# Designing a minibinder for the S4 domain of tyrosine--tRNA ligase

The target is the S4 RNA-binding domain of tyrosine--tRNA ligase from Paracoccus denitrificans: LTVVQLLAQTGITASGKEAKRLIAEGGLRLNNEAVSDPQLAVDAALIGDGLKVSVGKKKHRMVQLG

The starting design is a minibinder of 82 residues: SNLSAADLILITRAVVEPYREMVKRVKALGIKEPVRERGIIDVPLTSGSIQRVRAEIPYDPETGDMTFIIRRLPKEEELANQ

The two are predicted to dock like this:
Amino acid sequence: LTVVQLLAQTGITASGKEAKRLIAEGGLRLNNEAVSDPQLAVDAALIGDGLKVSVGKKKHRMVQLG
Amino acid sequence: SNLSAADLILITRAVVEPYREMVKRVKALGIKEPVRERGIIDVPLTSGSIQRVRAEIPYDPETGDMTFIIRRLPKEEELANQ
Repeated sequence: LTVVQLLAQTGITASGKEAKRLIAEGGLRLNNEAVSDPQLAVDAALIGDGLKVSVGKKKHRMVQLG
Repeated sequence: SNLSAADLILITRAVVEPYREMVKRVKALGIKEPVRERGIIDVPLTSGSIQRVRAEIPYDPETGDMTFIIRRLPKEEELANQ
């Protein structure tokens, strides 16, 4: 099970395409760590002693790319 | 004793549904300050066993960001959670 599949199959995102976009934008955190790999394998160990899922806004207004 | 990848989906989905209902309620009521909901949810697993989870859902209407926290609770012997 990949993190993309987790997001799409639980309804956190409407599709795998949206899940990939969210991850690429840095908008997904699991246990306060940003997910950068859409192929990240996940299983029930992810829950551990607590699973926190955060889907946040991008740093859109703060982006100053060189 | 082992949770499967399908069980992870079932547990997580069980929290996403009340998250969405809470967001609908907050919007319908015009609430502008942060709220936090918590509850215990009984999740039927693929094995047929029930996994109890504690869900916490802090929500800030100004950002609209999704956050939820899921903890598995021990399998209860009778009345242990009371």

The site has two parts. The binder's first helix lies across target L1, L6, Q9, T10, I12 and I47, a surface of aliphatic side chains mixed with polar ones. Beside it, the binder's third strand pairs with a target strand, with backbone hydrogen bonds joining binder M66, F68 and I70 to target V55, V53 and L51, respectively.

All structures and outcomes here come from computation, and none from measurement. Each candidate mutates the best design so far and is compared with it.

1. R13E+F68R is predicted to bind much more weakly. In the starting design, helix residue R13 hydrogen-bonds to the backbone of target Q9, and strand residue F68 rests against target I12 and V53. The candidate cannot be placed reliably on the target, so its contacts are unknown. A charge beside those nonpolar side chains could be costly, as could the charge reversal on the helix.

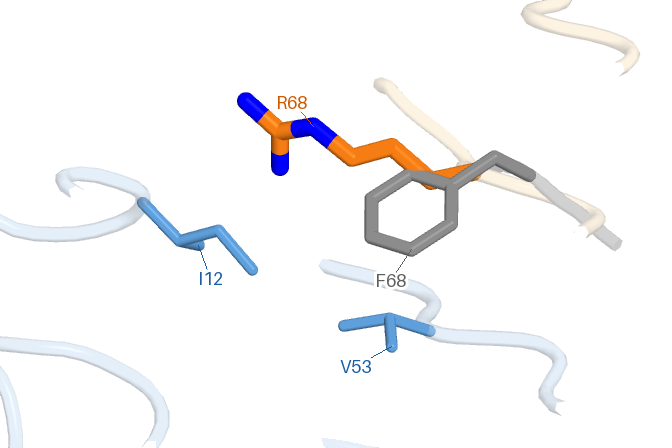
F68R beside target I12 and V53, with the old side chain in gray, the new one in orange and target residues in blue. In every panel, a dashed line is a polar contact in that particular model; the text follows the consensus of the predictions, so the two can differ.

2. T67Y+I70Y, on the binder's third strand, weakens predicted binding. Y67 reaches target S54 as well as K52, and Y70 stays paired with target L51. On the helix, however, binder L8 loses target L6 and binder I11 loses target I47. The two bulky rings may disturb how the helix sits.

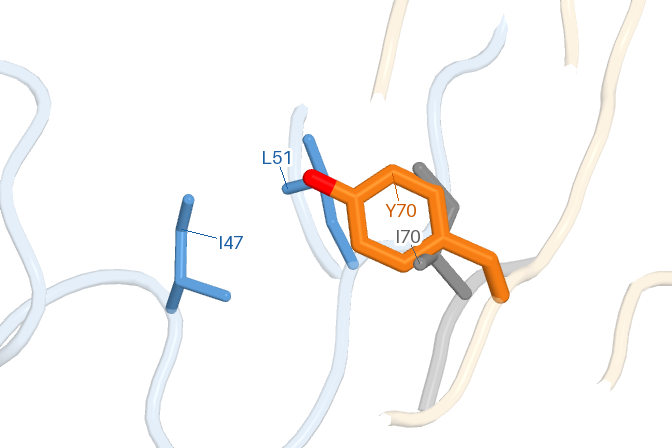
I70Y with target I47 and L51.

3. With A5M+I70S, the design is expected to bind much more weakly. Helix residue M5 keeps target L1 and extends to V42 and D43. Binder S70 adds a hydrogen bond to the backbone of target L51 but gives up isoleucine's packing there, while binder I11 leaves target I47. The new contacts apparently fail to make up for the lost nonpolar ones.

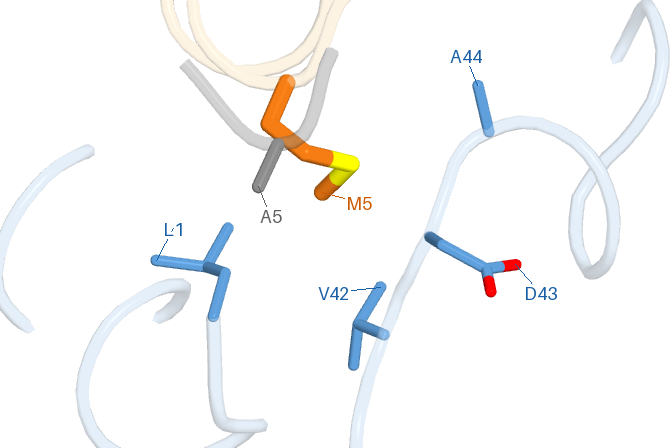
A5M with target L1, V42, D43 and A44.

4. T12V is predicted to bind more tightly and becomes the best design so far. This helix position lies against target T10 before and after, and binder T67 slips away from target K52, so the contacts do not explain the gain. Valine replaces threonine's hydroxyl with a methyl group, which plausibly costs less to bury at the interface.

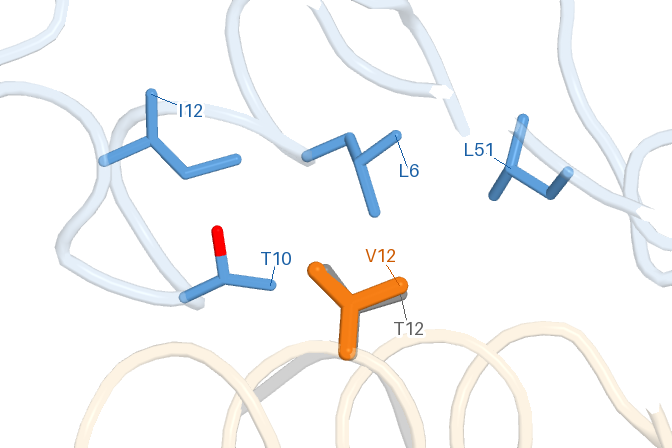
T12V among target L6, T10, I12 and L51.

5. I70V+R71H leaves predicted binding about the same and is not kept. On the strand, V70 retains the backbone bond to target L51 and packs against it. H71 hydrogen-bonds to the backbone of target D49, which arginine only grazed, and meets target G50. These added contacts bring no net benefit.

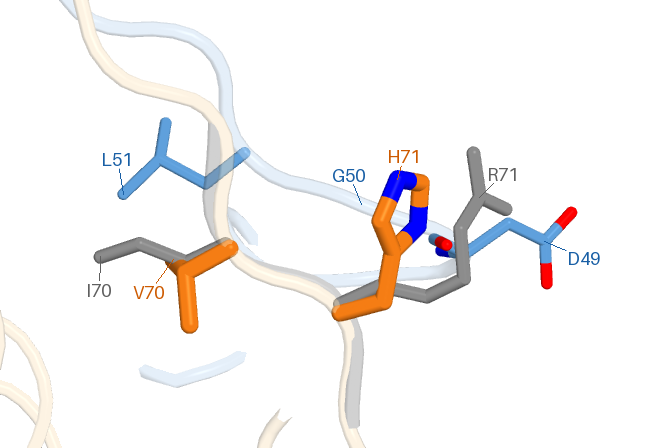
I70V+R71H with target D49, G50 and L51.

6. L3R+A5L+I70V is modelled as binding much more weakly. Arginine in the binder's opening loop loses leucine's contact with target A44. Binder L5 now reaches target D43, while binder L8 loses both D43 and L6. V70 behaves as in candidate 5, so the cost probably comes from the mutations near the start of the helix.

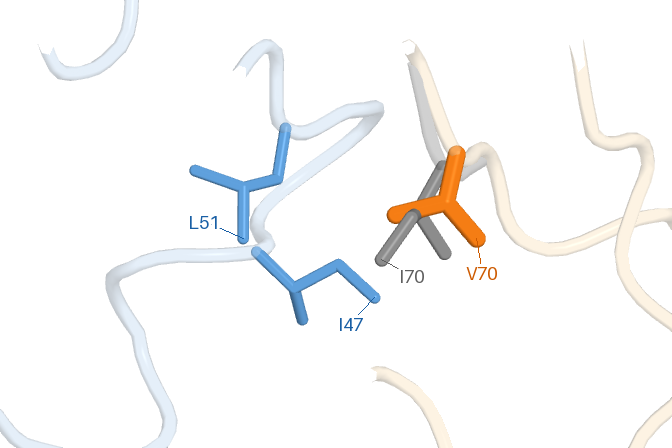
I70V with target I47 and L51.

7. T67S makes no appreciable difference to predicted binding and is set aside. Threonine and serine alike only skim target K52, V53 and S54, suggesting that threonine's methyl group does little at this strand position.

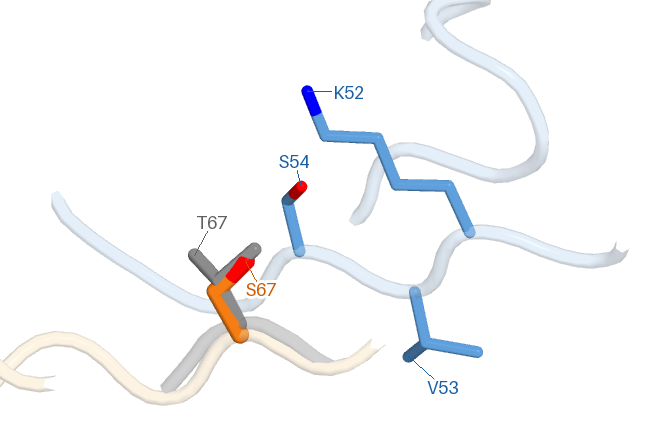
T67S opposite target K52, V53 and S54.

8. L3M+I9W is expected to bind more weakly. M3 preserves the loop's contact with target A44. On the helix, W9 hydrogen-bonds to target Q9 but loses target L1. Binder L8 trades target L6 for V42 and L46, and binder M66 loses target I12. The large indole may shift the binder across the site.

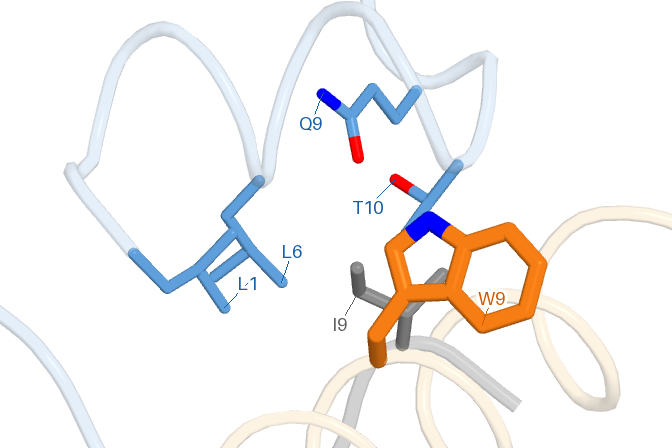
I9W with target L1, L6, Q9 and T10.

9. For L8A+D65R+I69D, predicted binding is much weaker. Helix residue L8 spanned target L6, D43, A44 and I47, whereas alanine scarcely reaches I47. On the strand, R65 hydrogen-bonds to target S54 but brings its positive charge close to target R29, and D69 still contacts target K52. Lost packing and charge repulsion are both plausible causes, and this candidate cannot separate them.

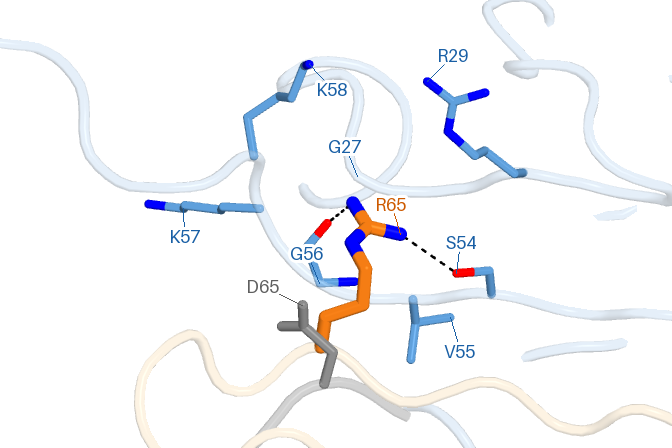
D65R with target residues including R29, S54 and G56.

10. R13Y+F68Y+I70M is predicted to bind more weakly. Each position keeps its target partners: T10 for Y13, I12 and V53 for Y68, and L51 for M70. The losses come elsewhere, as binder I9, D65 and M66 part from target T10, G56 and I12, respectively. This suggests a poorer overall fit, without singling out a mutation.

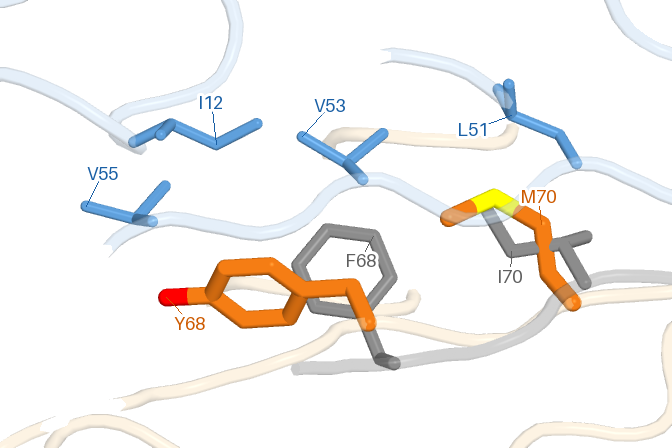
F68Y+I70M with target I12, L51, V53 and V55.

11. R13P+V16I gives weaker predicted binding. Binder P13 and I16 still meet target T10 and I12, respectively, but the opening loop moves from target A44 toward G48 and D49, and binder I9 loses target T10. Proline lacks the amide hydrogen needed for a helical hydrogen bond, so it may distort the helix.

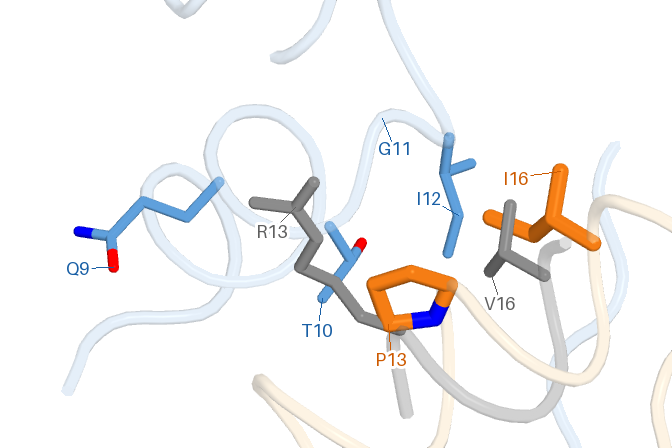
R13P+V16I with target Q9, T10, G11 and I12.

12. With T67I+F68L, the design is expected to bind more tightly, and both mutations join T12V in the best design so far. I67 packs against target K52, which threonine only brushed. L68 keeps its packing and backbone bond with target V53, though it no longer reaches target I12. Isoleucine may suit the aliphatic stem of the lysine, and leucine may fit more easily than a ring, but neither is tested alone.

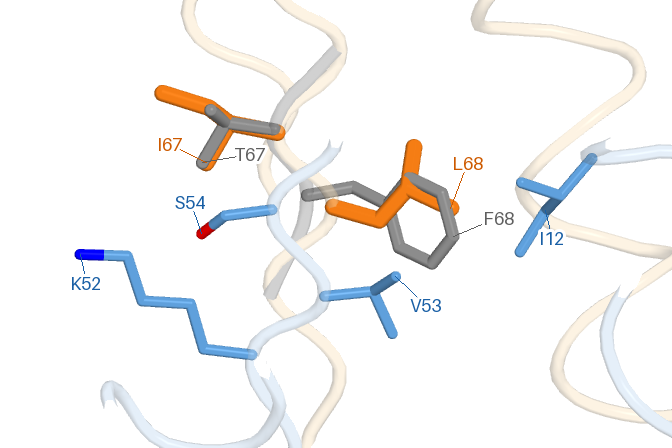
T67I+F68L with target I12, K52, V53 and S54.

13. L8W+V12D is predicted to bind much more weakly. Binder W8 contacts target I47 and G50 but abandons L6, D43 and A44, and binder I11 and R72 both lose target I47. Binder D12 stays against target T10, placing a charge where removing a hydroxyl helped. Either the bulky ring or a partly buried carboxylate could account for the drop.

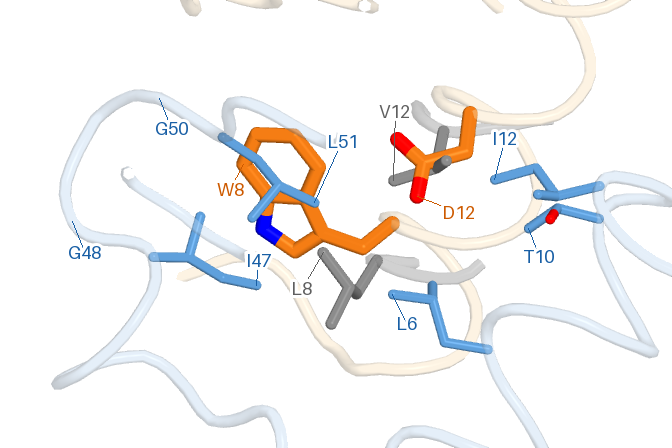
L8W+V12D with target residues including L6, T10, I47 and G50.

14. S4T+R20K+I40V is expected to bind about as well and is not carried forward. On the helix, K20 preserves arginine's hydrogen bond to the backbone of target G11, as suits another long donor. Binder position 4, in the loop, still only grazes target A44, and position 40, in the first strand, has no consistent target contact.

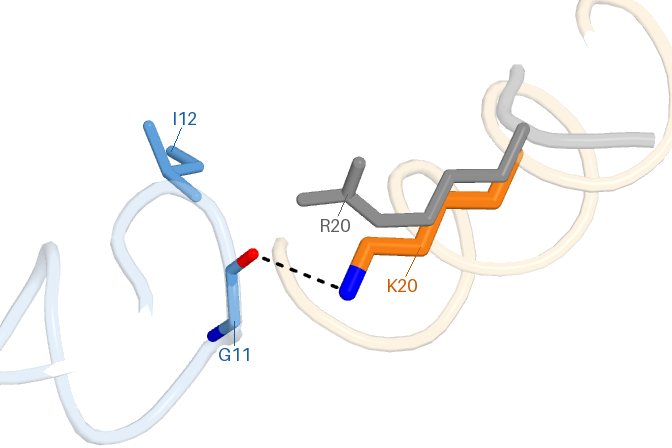
R20K with target G11 and I12.

15. After E62K+I67T+E76G, predicted binding is essentially unchanged, and the best design so far stands. Binder positions 62, in a loop, and 76, in the second helix, do not reliably meet the target, while T67 keeps the contact with target K52. Tolerance of this reversion hints that F68L mattered more in candidate 12, although the accompanying mutations leave that uncertain.

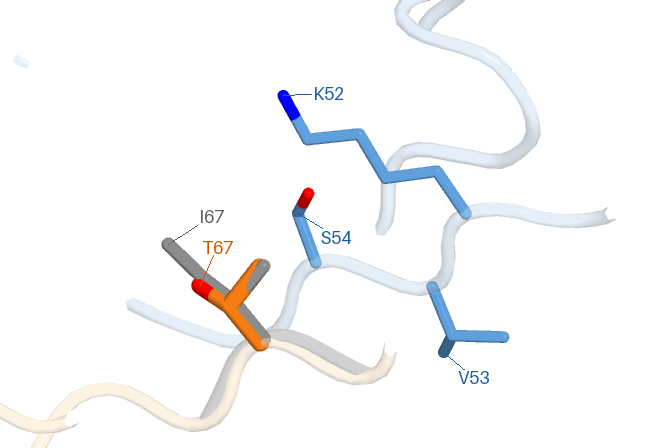
I67T opposite target K52, V53 and S54.

16. S4T+V12I+P58I is predicted to bind more tightly, and all three mutations are kept. Where valine met only target T10, binder I12 also reaches target L6 and L51. Nearby contacts shift, with binder L8 exchanging target I47 for L46. Binder T4 hardly meets target A44, and I58, in the second strand, has no lasting target contact. Fuller nonpolar packing at position 12 is the likeliest explanation, though it is not isolated.

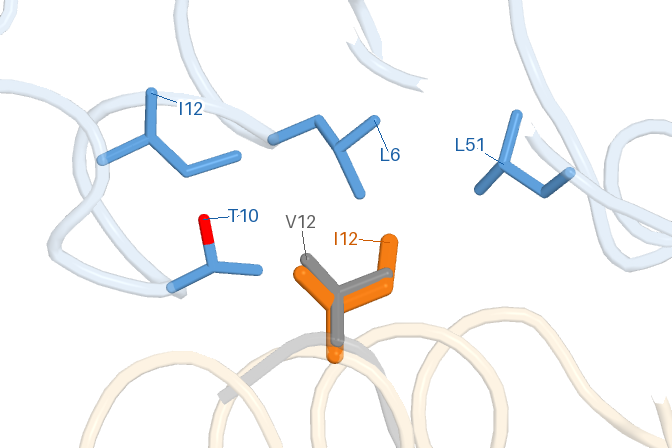
V12I among target L6, T10, I12 and L51.

The best design overall is candidate 16, which carries S4T+T12I+P58I+T67I+F68L relative to the start. It is predicted to bind much more tightly than the starting design, and its interface is modelled with confidence.

Its sequence is: SNLTAADLILIIRAVVEPYREMVKRVKALGIKEPVRERGIIDVPLTSGSIQRVRAEIIYDPETGDMILIIRRLPKEEELANQ

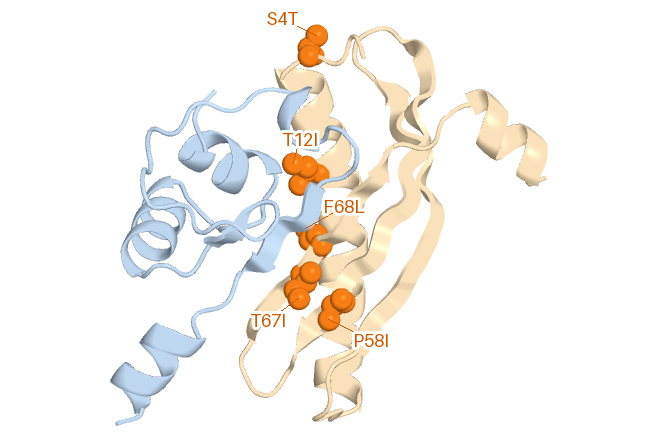
The final complex, with the target in pale blue, the binder in pale orange and side chains that differ from the start as orange spheres.

The predictions favor a binder whose helix presents an aliphatic face to this target: leucine at position 8, isoleucine at 9 and 11, and valine or isoleucine at 12. Position 12 has the clearest evidence, since replacing its threonine helps without any other mutation. Farther along, binder R13 and either arginine or lysine at 20 donate hydrogen bonds to the target backbone at Q9 and G11.

On the strand, the predictions favor backbone pairing through binder positions 66, 68 and 70, with moderately sized nonpolar side chains: methionine, leucine, and isoleucine or valine, respectively. Position 67 appears more tolerant, accepting serine, threonine or isoleucine.

The features to avoid are less certain, because each appears alongside other mutations. Weaker predicted binding accompanies charge at binder position 12 or 68, arginine at 65 near target R29, a much smaller or larger residue at 8, added bulk at 5 or 9, and replacement of R13. A new contact or hydrogen bond seems a poor trade when it unsettles the nonpolar packing of the helix and strand.